This site on a bacterial DUF4296 domain-containing protein poses a problem of mixed chemistry. It is mostly helical, with aliphatic and aromatic side chains that favor burial lying among charged groups that need water or a polar partner. Our binder is a nanobody, numbered sequentially along its chain, as is the target. Every structure and outcome here comes from prediction, so read them as informed estimates with no measurement behind them.

Target: MKQMFFFALLAFGLSCSNQVVPKPDRVLSLDQMESIVYDMAVLNAAVAADRSQFKAQSITPLGYIYKKYEIDSTVYAQNDLYYASKPLEYEVIYRRVEKRLQALKTTYDQAAKASSALE

Starting nanobody: EVQLVESGGGLVQAGGSLRLSCAASGFTSSPLATTWYRQAPGKEREWVAAILITDMIMYADSVKGRFTISRDNSKNTVYLQMNSLKPEDTAVYYCNVIPLTRTPSKNKYWGQGTQVTVSS

A model of the two together, with the target as the first chain:
């Protein structure tokens, strides 16, 4: 009973202190992760705007991205988990993506306002 | 006001090539997507190819490897290079623009199209 309790405490401690996400077999760079997440966001927006056509062609954002970047769901999931375990780098990736998406939206909104003003 | 003008259609022998153009005017920025469609007599309009604002490109399986979509932002023009043309490619070809906006006008503009006829 005391040895079993001692093992349980050690397993808890080792589990907590060794909860380091394994490095993926194929590590995608921070720049590659940013490009993937950005392209995914744009593709999701395009699919949402014309869902029936993309469904008719069997085109999905994930499928397109896997082909473009020559990765599969395993490589992507391992890298996503890996970077999620690194809060500073994960924040950099998503902050850069958000900035790029906002720049795209702002450019379009300015164009829409200019067009409206000409009416 | 957005206007789309397709051009470059014509009569061509099977195995030949044509380059279609979709010239946009009234645009102030690149759209989210520019898409080519085609419609043969008595058939429903068929999606052919798309190019997104990020230059991501997609093709229908029936044209993959034969058709190439591209964009020249300096001319506000999207092209469809059609190689190895087949009689089955005979149709009126239309381009369409999908803007990135929360309040879309009827911004799926369809020009009058350009006729492509492929003889055997």
């Amino acid at each position: 009973m005391k040895q079993m309790f001692f093992f349980a405490l050690l397993a808890f401690g080792l589990s907590c202190s060794n909860q380091v996400v394994p490095k993926p077999d194929r590590v995608l760079s921070l720049d590659q992760m940013e490009s993937i997440v950005y392209d995914m966001a744009v593709l999701n927006a395009a699919v949402a705007a014309d869902r029936s056509q993309f469904k008719a062609q069997s085109i999905t954002p994930l499928g397109y991205i896997y082909k473009k970047y020559e990765i599969d769901s395993t490589v992507y999931a391992q890298n996503d988990l890996y970077y999620a375990s690194k809060p500073l780098e994960y924040e950099v990736i998503y902050r850069r993506v958000e900035k790029r998406l906002q720049a795209l939206k702002t450019t379009y909104d300015q164009a829409a306002k200019a067009s409206s003003a000409l009416e | 006001e957005v206007q789309l003008v397709e051009s470059g259609g014509g009569l061509v022998q099977a195995g030949g090539s044509l380059r279609l153009s979709c010239a946009a005017s009234g645009f102030t920025s690149s759209p989210l997507a520019t898409t080519w469609y085609r419609q043969a007599p008595g058939k429903e309009r068929e999606w052919v190819a798309a190019i997104l604002i990020t230059d991501m490109i997609m093709y229908a399986d029936s044209v993959k490897g034969r058709f190439t979509i591209s964009r020249d932002n300096s001319k506000n023009t999207v092209y469809l290079q059609m190689n190895s043309l087949k009689p089955e490619d005979t149709a009126v070809y239309y381009c369409n623009v999908i803007p990135l906006t929360r309040t879309p006008s009827k911004n799926k503009y369809w020009g009058q199209g350009t006729q492509v006829t492929v003889s055997s």

Each round is compared with the reference, the best design so far, beginning with this one.

## Round 1

With L32Y+T101A, computed binding goes down sharply. In the reference, binder Leu32 in CDR1 rests on target Ala45 and Ala46, and Thr101 in CDR3 on target Tyr108. The variant has no reliable pose, and this pair alone cannot tell us which mutation matters.

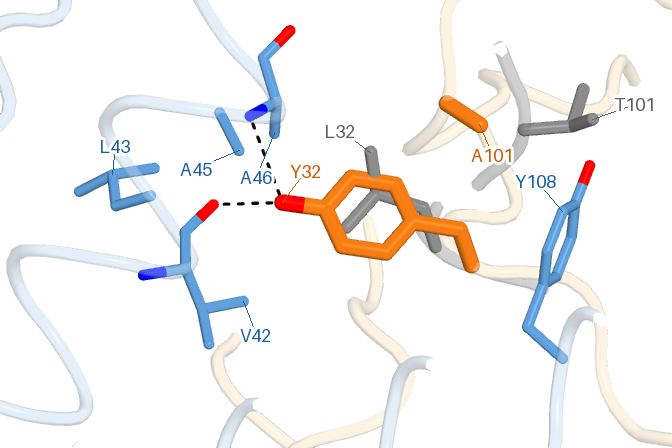
L32Y+T101A near target Ala45, Ala46 and Tyr108, with old side chains gray, new ones orange and target residues blue. Each close-up shows one of several predicted models, with close polar atoms joined by dashes; some don't hold up in repeat predictions, and the text doesn't count them.

## Round 2

P99R+L100K is computed to be strongly unfavorable. In CDR3, Pro99 has no consistent target contact, while Leu100 lies against target Leu104. No dependable pose emerges; plausibly, two positive charges suit this greasy spot poorly, or the loop needs its proline.

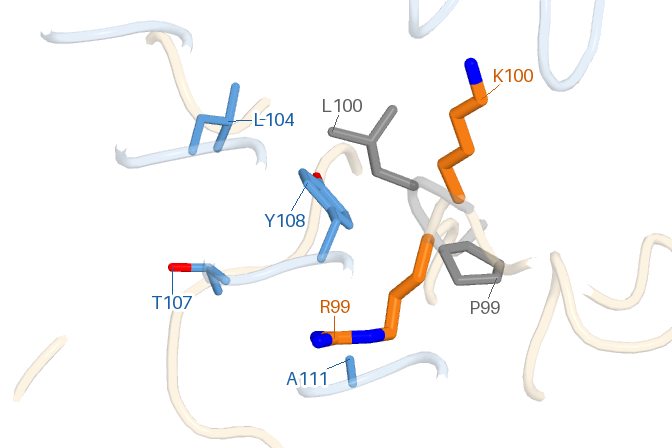
P99R+L100K near target Leu104, Thr107 and Tyr108.

## Round 3

L32Y alone sends computed binding far down. The model again cannot place the binder with confidence, so this mutation suffices to explain round 1. Target Ala45 and Ala46 probably let the binder approach closely, leaving room for leucine but too little for a phenol ring.

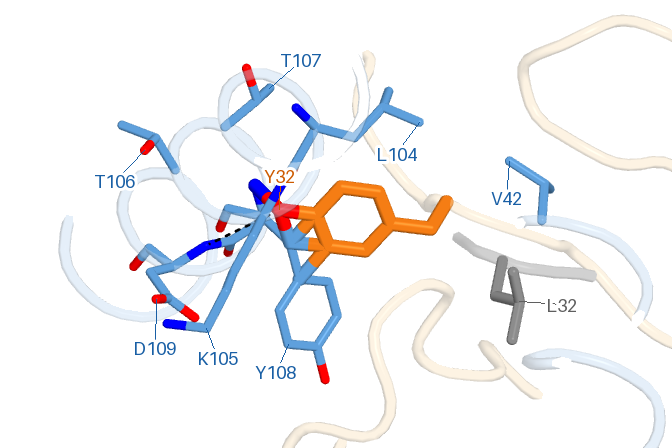
L32Y with target Val42, Leu104 and Tyr108.

## Round 4

Computed binding drops steeply with L52R+I57A, both in CDR2. Leu52 covers target Leu43 and Ala46, and the backbone of Ile57 hydrogen-bonds to target Tyr64. The new pose is uncertain, but I suspect the charge on a nonpolar patch, since alanine retains the backbone groups.

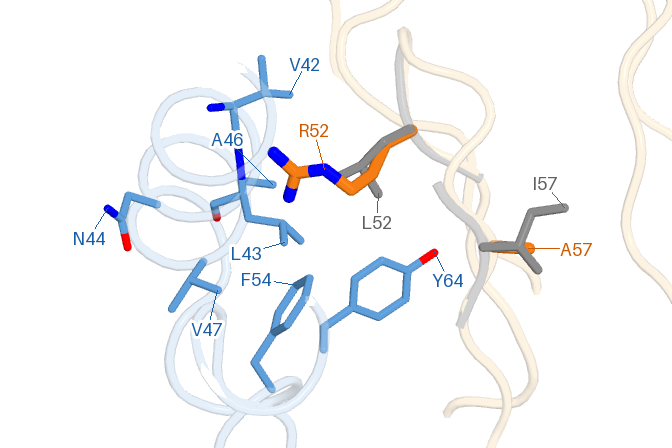
L52R+I57A laid onto the earlier pose, near target Leu43, Ala46 and Tyr64.

## Round 5

T28D+T54N is computed to be favorable and becomes the reference. In CDR2, Asn54 keeps threonine's packing on target Tyr38 and Val42 and adds a hydrogen bond to target Asp39. In CDR1, residue 28 merely goes from grazing target Ala111 to grazing Asp109. Binder Leu52 also picks up target Val42 as Met56 releases it. The amide's new bond is the likeliest benefit, though it is not tested alone.

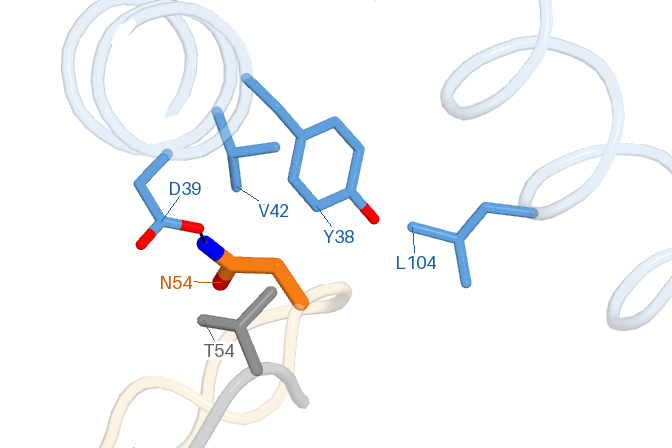
T54N with target Tyr38, Asp39 and Val42.

## Round 6

For N54D+K108H, computed binding goes down heavily. No trustworthy pose remains, and two polar links are at stake. Binder Asp54 cannot donate asparagine's hydrogen bond and would likely repel target Asp39. In CDR3, a mostly neutral histidine is a poor substitute for Lys108 in its salt bridge to target Asp50.

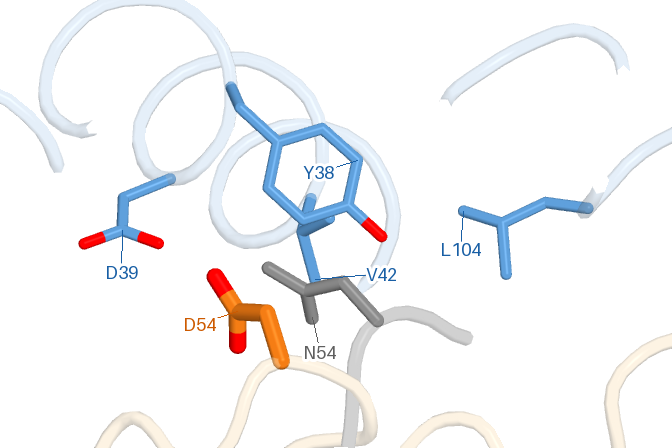
N54D with target Tyr38, Asp39 and Val42.

## Round 7

S30I+L32V is computed to be unfavorable. In CDR1, residue 30 trades target Tyr108 for Leu101 and Lys105, while the shorter Val32 holds target Ala45 but loses Ala46. The reduced reach at 32 may be the cost, although both positions give up a contact.

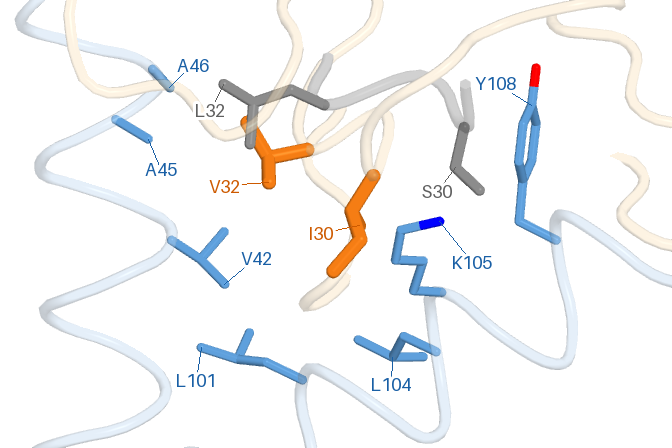
S30I+L32V among target Ala45, Ala46, Leu101, Lys105 and Tyr108.

## Round 8

L32S+L52R brings a large fall in computed binding. These two binder leucines together cover target Val42, Leu43, Ala45 and Ala46. A small hydroxyl and a charged guanidinium presumably cannot replace that hydrophobic cover, and the model finds no convincing arrangement.

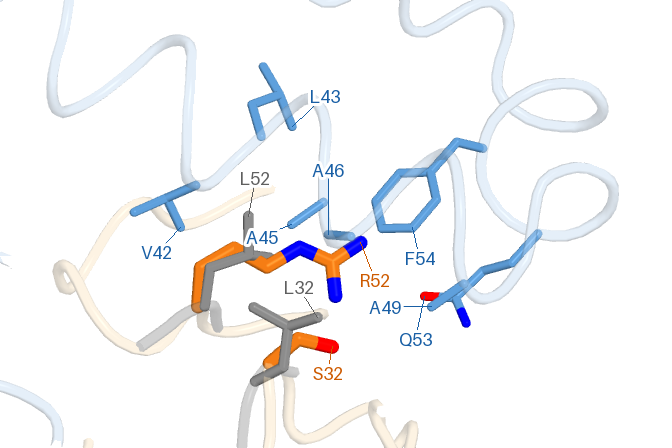
L32S+L52R laid onto the earlier pose, near target Val42, Leu43, Ala45 and Ala46.

## Round 9

Computed binding goes down with L52V. Where binder Leu52 spans target Val42, Leu43 and Ala46, valine reaches only Ala46. The chemistry is still nonpolar, so in this pose the problem seems to be length.

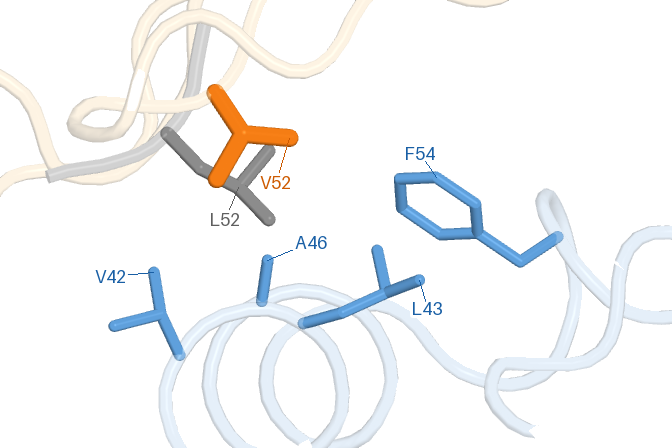
L52V with target Val42, Leu43 and Ala46.

## Round 10

The CDR2 pair A50G+N54G is computed to be very unfavorable. Binder Ala50 only brushes target Gln53, but Asn54 supplies packing and the bond to target Asp39. The glycine variant has no settled pose, perhaps because it both removes that side chain and loosens the backbone.

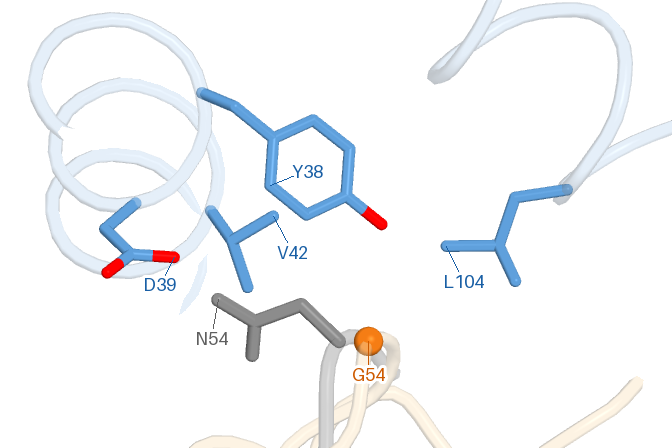
N54G with target Tyr38, Asp39 and Val42.

## Round 11

With L32F+N54K, computed binding falls a long way. Binder Phe32 may crowd target Ala45 and Ala46, as tyrosine seems to. Lys54 could in principle pair with target Asp39, but without a credible pose we cannot separate its effect from the ring's.

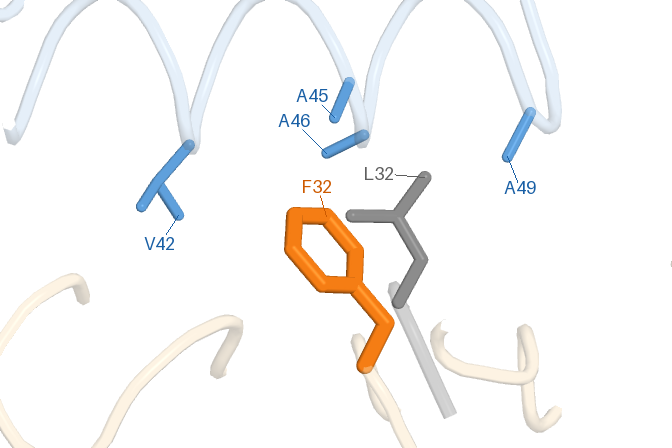
L32F with target Val42, Ala45, Ala46 and Ala49.

## Round 12

F27S+R102K lowers computed binding. In CDR3, Arg102 rests on target Ala49 in the reference, whereas lysine finds no lasting partner. Neither residue at CDR1 position 27 steadily touches the target, so any cost there is unexplained by the contacts.

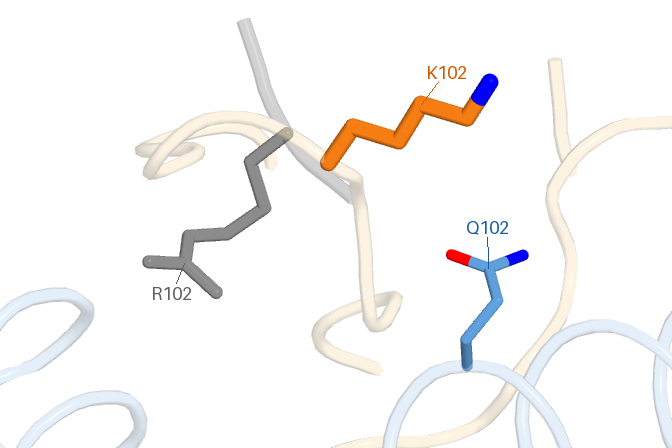
R102K near target Gln102, with the old binder laid onto the new pose.

## Round 13

L52F+T101V is computed to be unfavorable. Binder Phe52 keeps target Leu43 and Ala46 and exchanges Val42 for Phe54, while binder Met56 gains Val42 and Met58 loses Phe54. Position 101 makes no stable contact either way. The ring appears to reshuffle its neighbors' packing without adding to it.

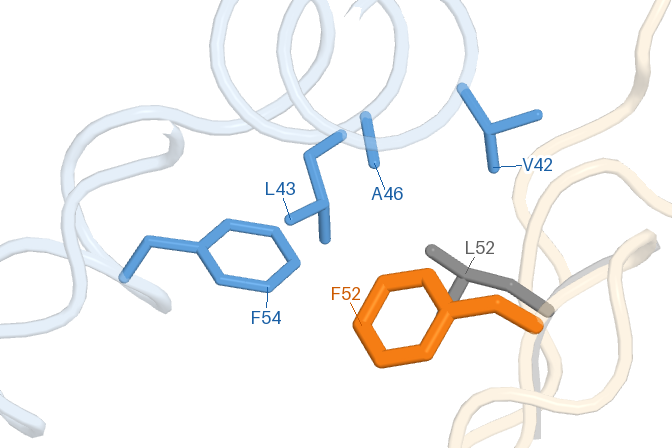
L52F with target Val42, Leu43, Ala46 and Phe54.

## Round 14

A33M raises computed binding and gives us a new reference. Ala33 in CDR1 has no regular target contact, whereas methionine reaches target Phe54. This single mutation suggests unused space that a flexible, sulfur-containing chain can fill beside an aromatic ring.

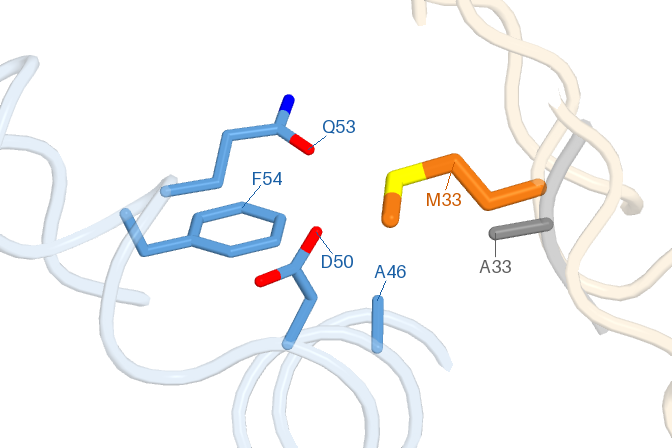
A33M with target Ala46, Asp50, Gln53 and Phe54.

## Round 15

Computed binding goes up with S30L+L52V, and both are carried forward. Binder Leu30 extends serine's contact with target Tyr108 to Leu104 and Lys105, while Val52 retains only target Leu43.

The pose shifts too. Binder Asp28 gains a backbone hydrogen bond to target Lys105, Leu32 picks up target Val42, and Met56 exchanges target Asp39 for Ile59. Target Tyr64 loses its links to binder Ile57 and Met58. Since L52V alone was unfavorable in round 9, Leu30 is a tempting explanation, but Met33 and the new pose may also change what suits position 52.

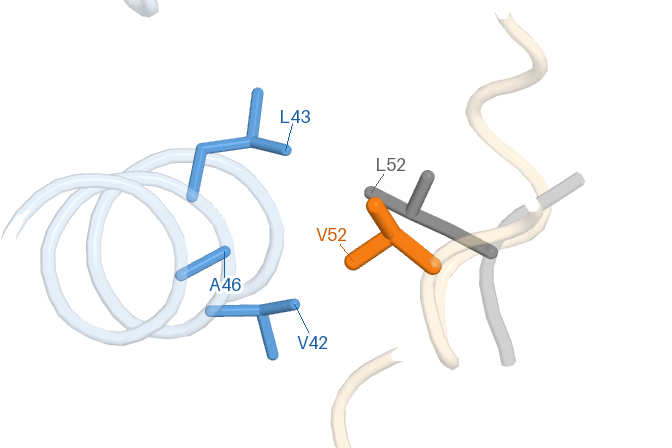
L52V with target Val42, Leu43 and Ala46.

## Round 16

D28F+S29D leaves computed binding about level, so the reference stands. Binder residue 28 loses its backbone bond to target Lys105 and now only skims it, while residue 29 loses its faint contacts with Lys105 and Tyr108. Framework Asn73 gains packing and a hydrogen bond with target Tyr108, as binder Phe27 loses its packing there and Asn76 its hydrogen bond. The binder's Lys108 salt bridge to target Asp50 also goes. The gains may simply offset the losses.

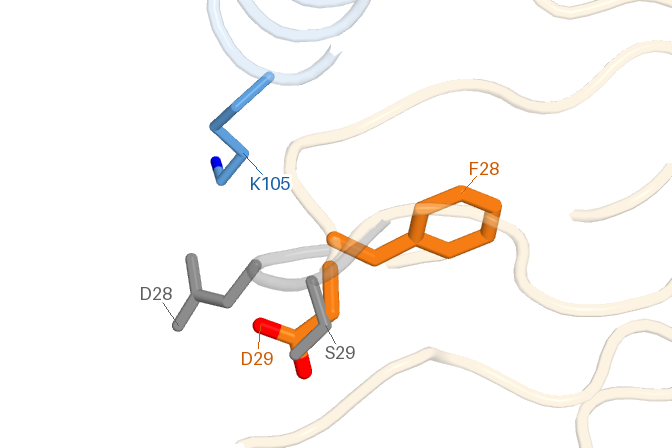
D28F+S29D beside target Lys105.

## What this target wants

The best design is that of round 15, carrying T28D+S30L+A33M+L52V+T54N. It has a confidently modelled interface and far better predicted binding than the start.

Final nanobody: EVQLVESGGGLVQAGGSLRLSCAASGFDSLPLMTTWYRQAPGKEREWVAAIVINDMIMYADSVKGRFTISRDNSKNTVYLQMNSLKPEDTAVYYCNVIPLTRTPSKNKYWGQGTQVTVSS

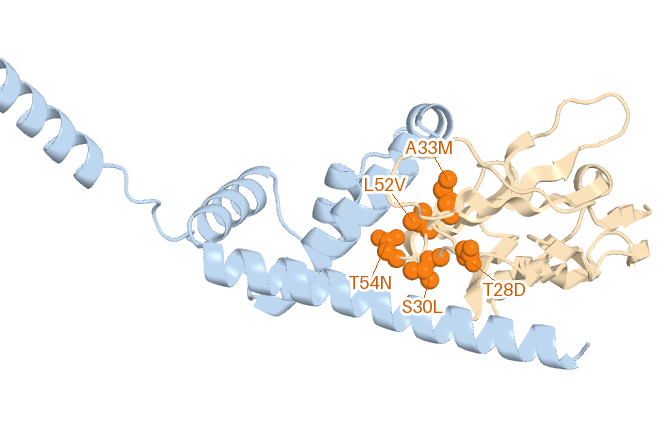
The final complex, with the target pale blue, the binder pale orange and side chains differing from the start as orange spheres.

The predictions favor fitted hydrophobic packing from CDR1 and CDR2: leucine at binder position 32 over target Val42, Ala45 and Ala46, and methionine at 33 against target Phe54. Position 52 does best with an aliphatic chain on target Leu43, leucine in the earlier pose and valine in combination with Leu30 and Met33. Leu30 itself covers target Leu104, Lys105 and Tyr108, while binder Met56 and Met58 share target Ile59.

Among polar groups, the favored designs have a neutral donor, binder Asn54, facing target Asp39. They also keep binder Lys108 opposite target Asp50, although round 16 loses that bridge without net cost.

The clearest things to avoid are tyrosine at binder position 32 and shortening 52 on its own in the earlier pose. On the weaker evidence of paired mutations, the predictions also disfavor phenylalanine or small residues at 32, arginine or phenylalanine at 52, aspartate or glycine at 54, and positive charge at 99 and 100.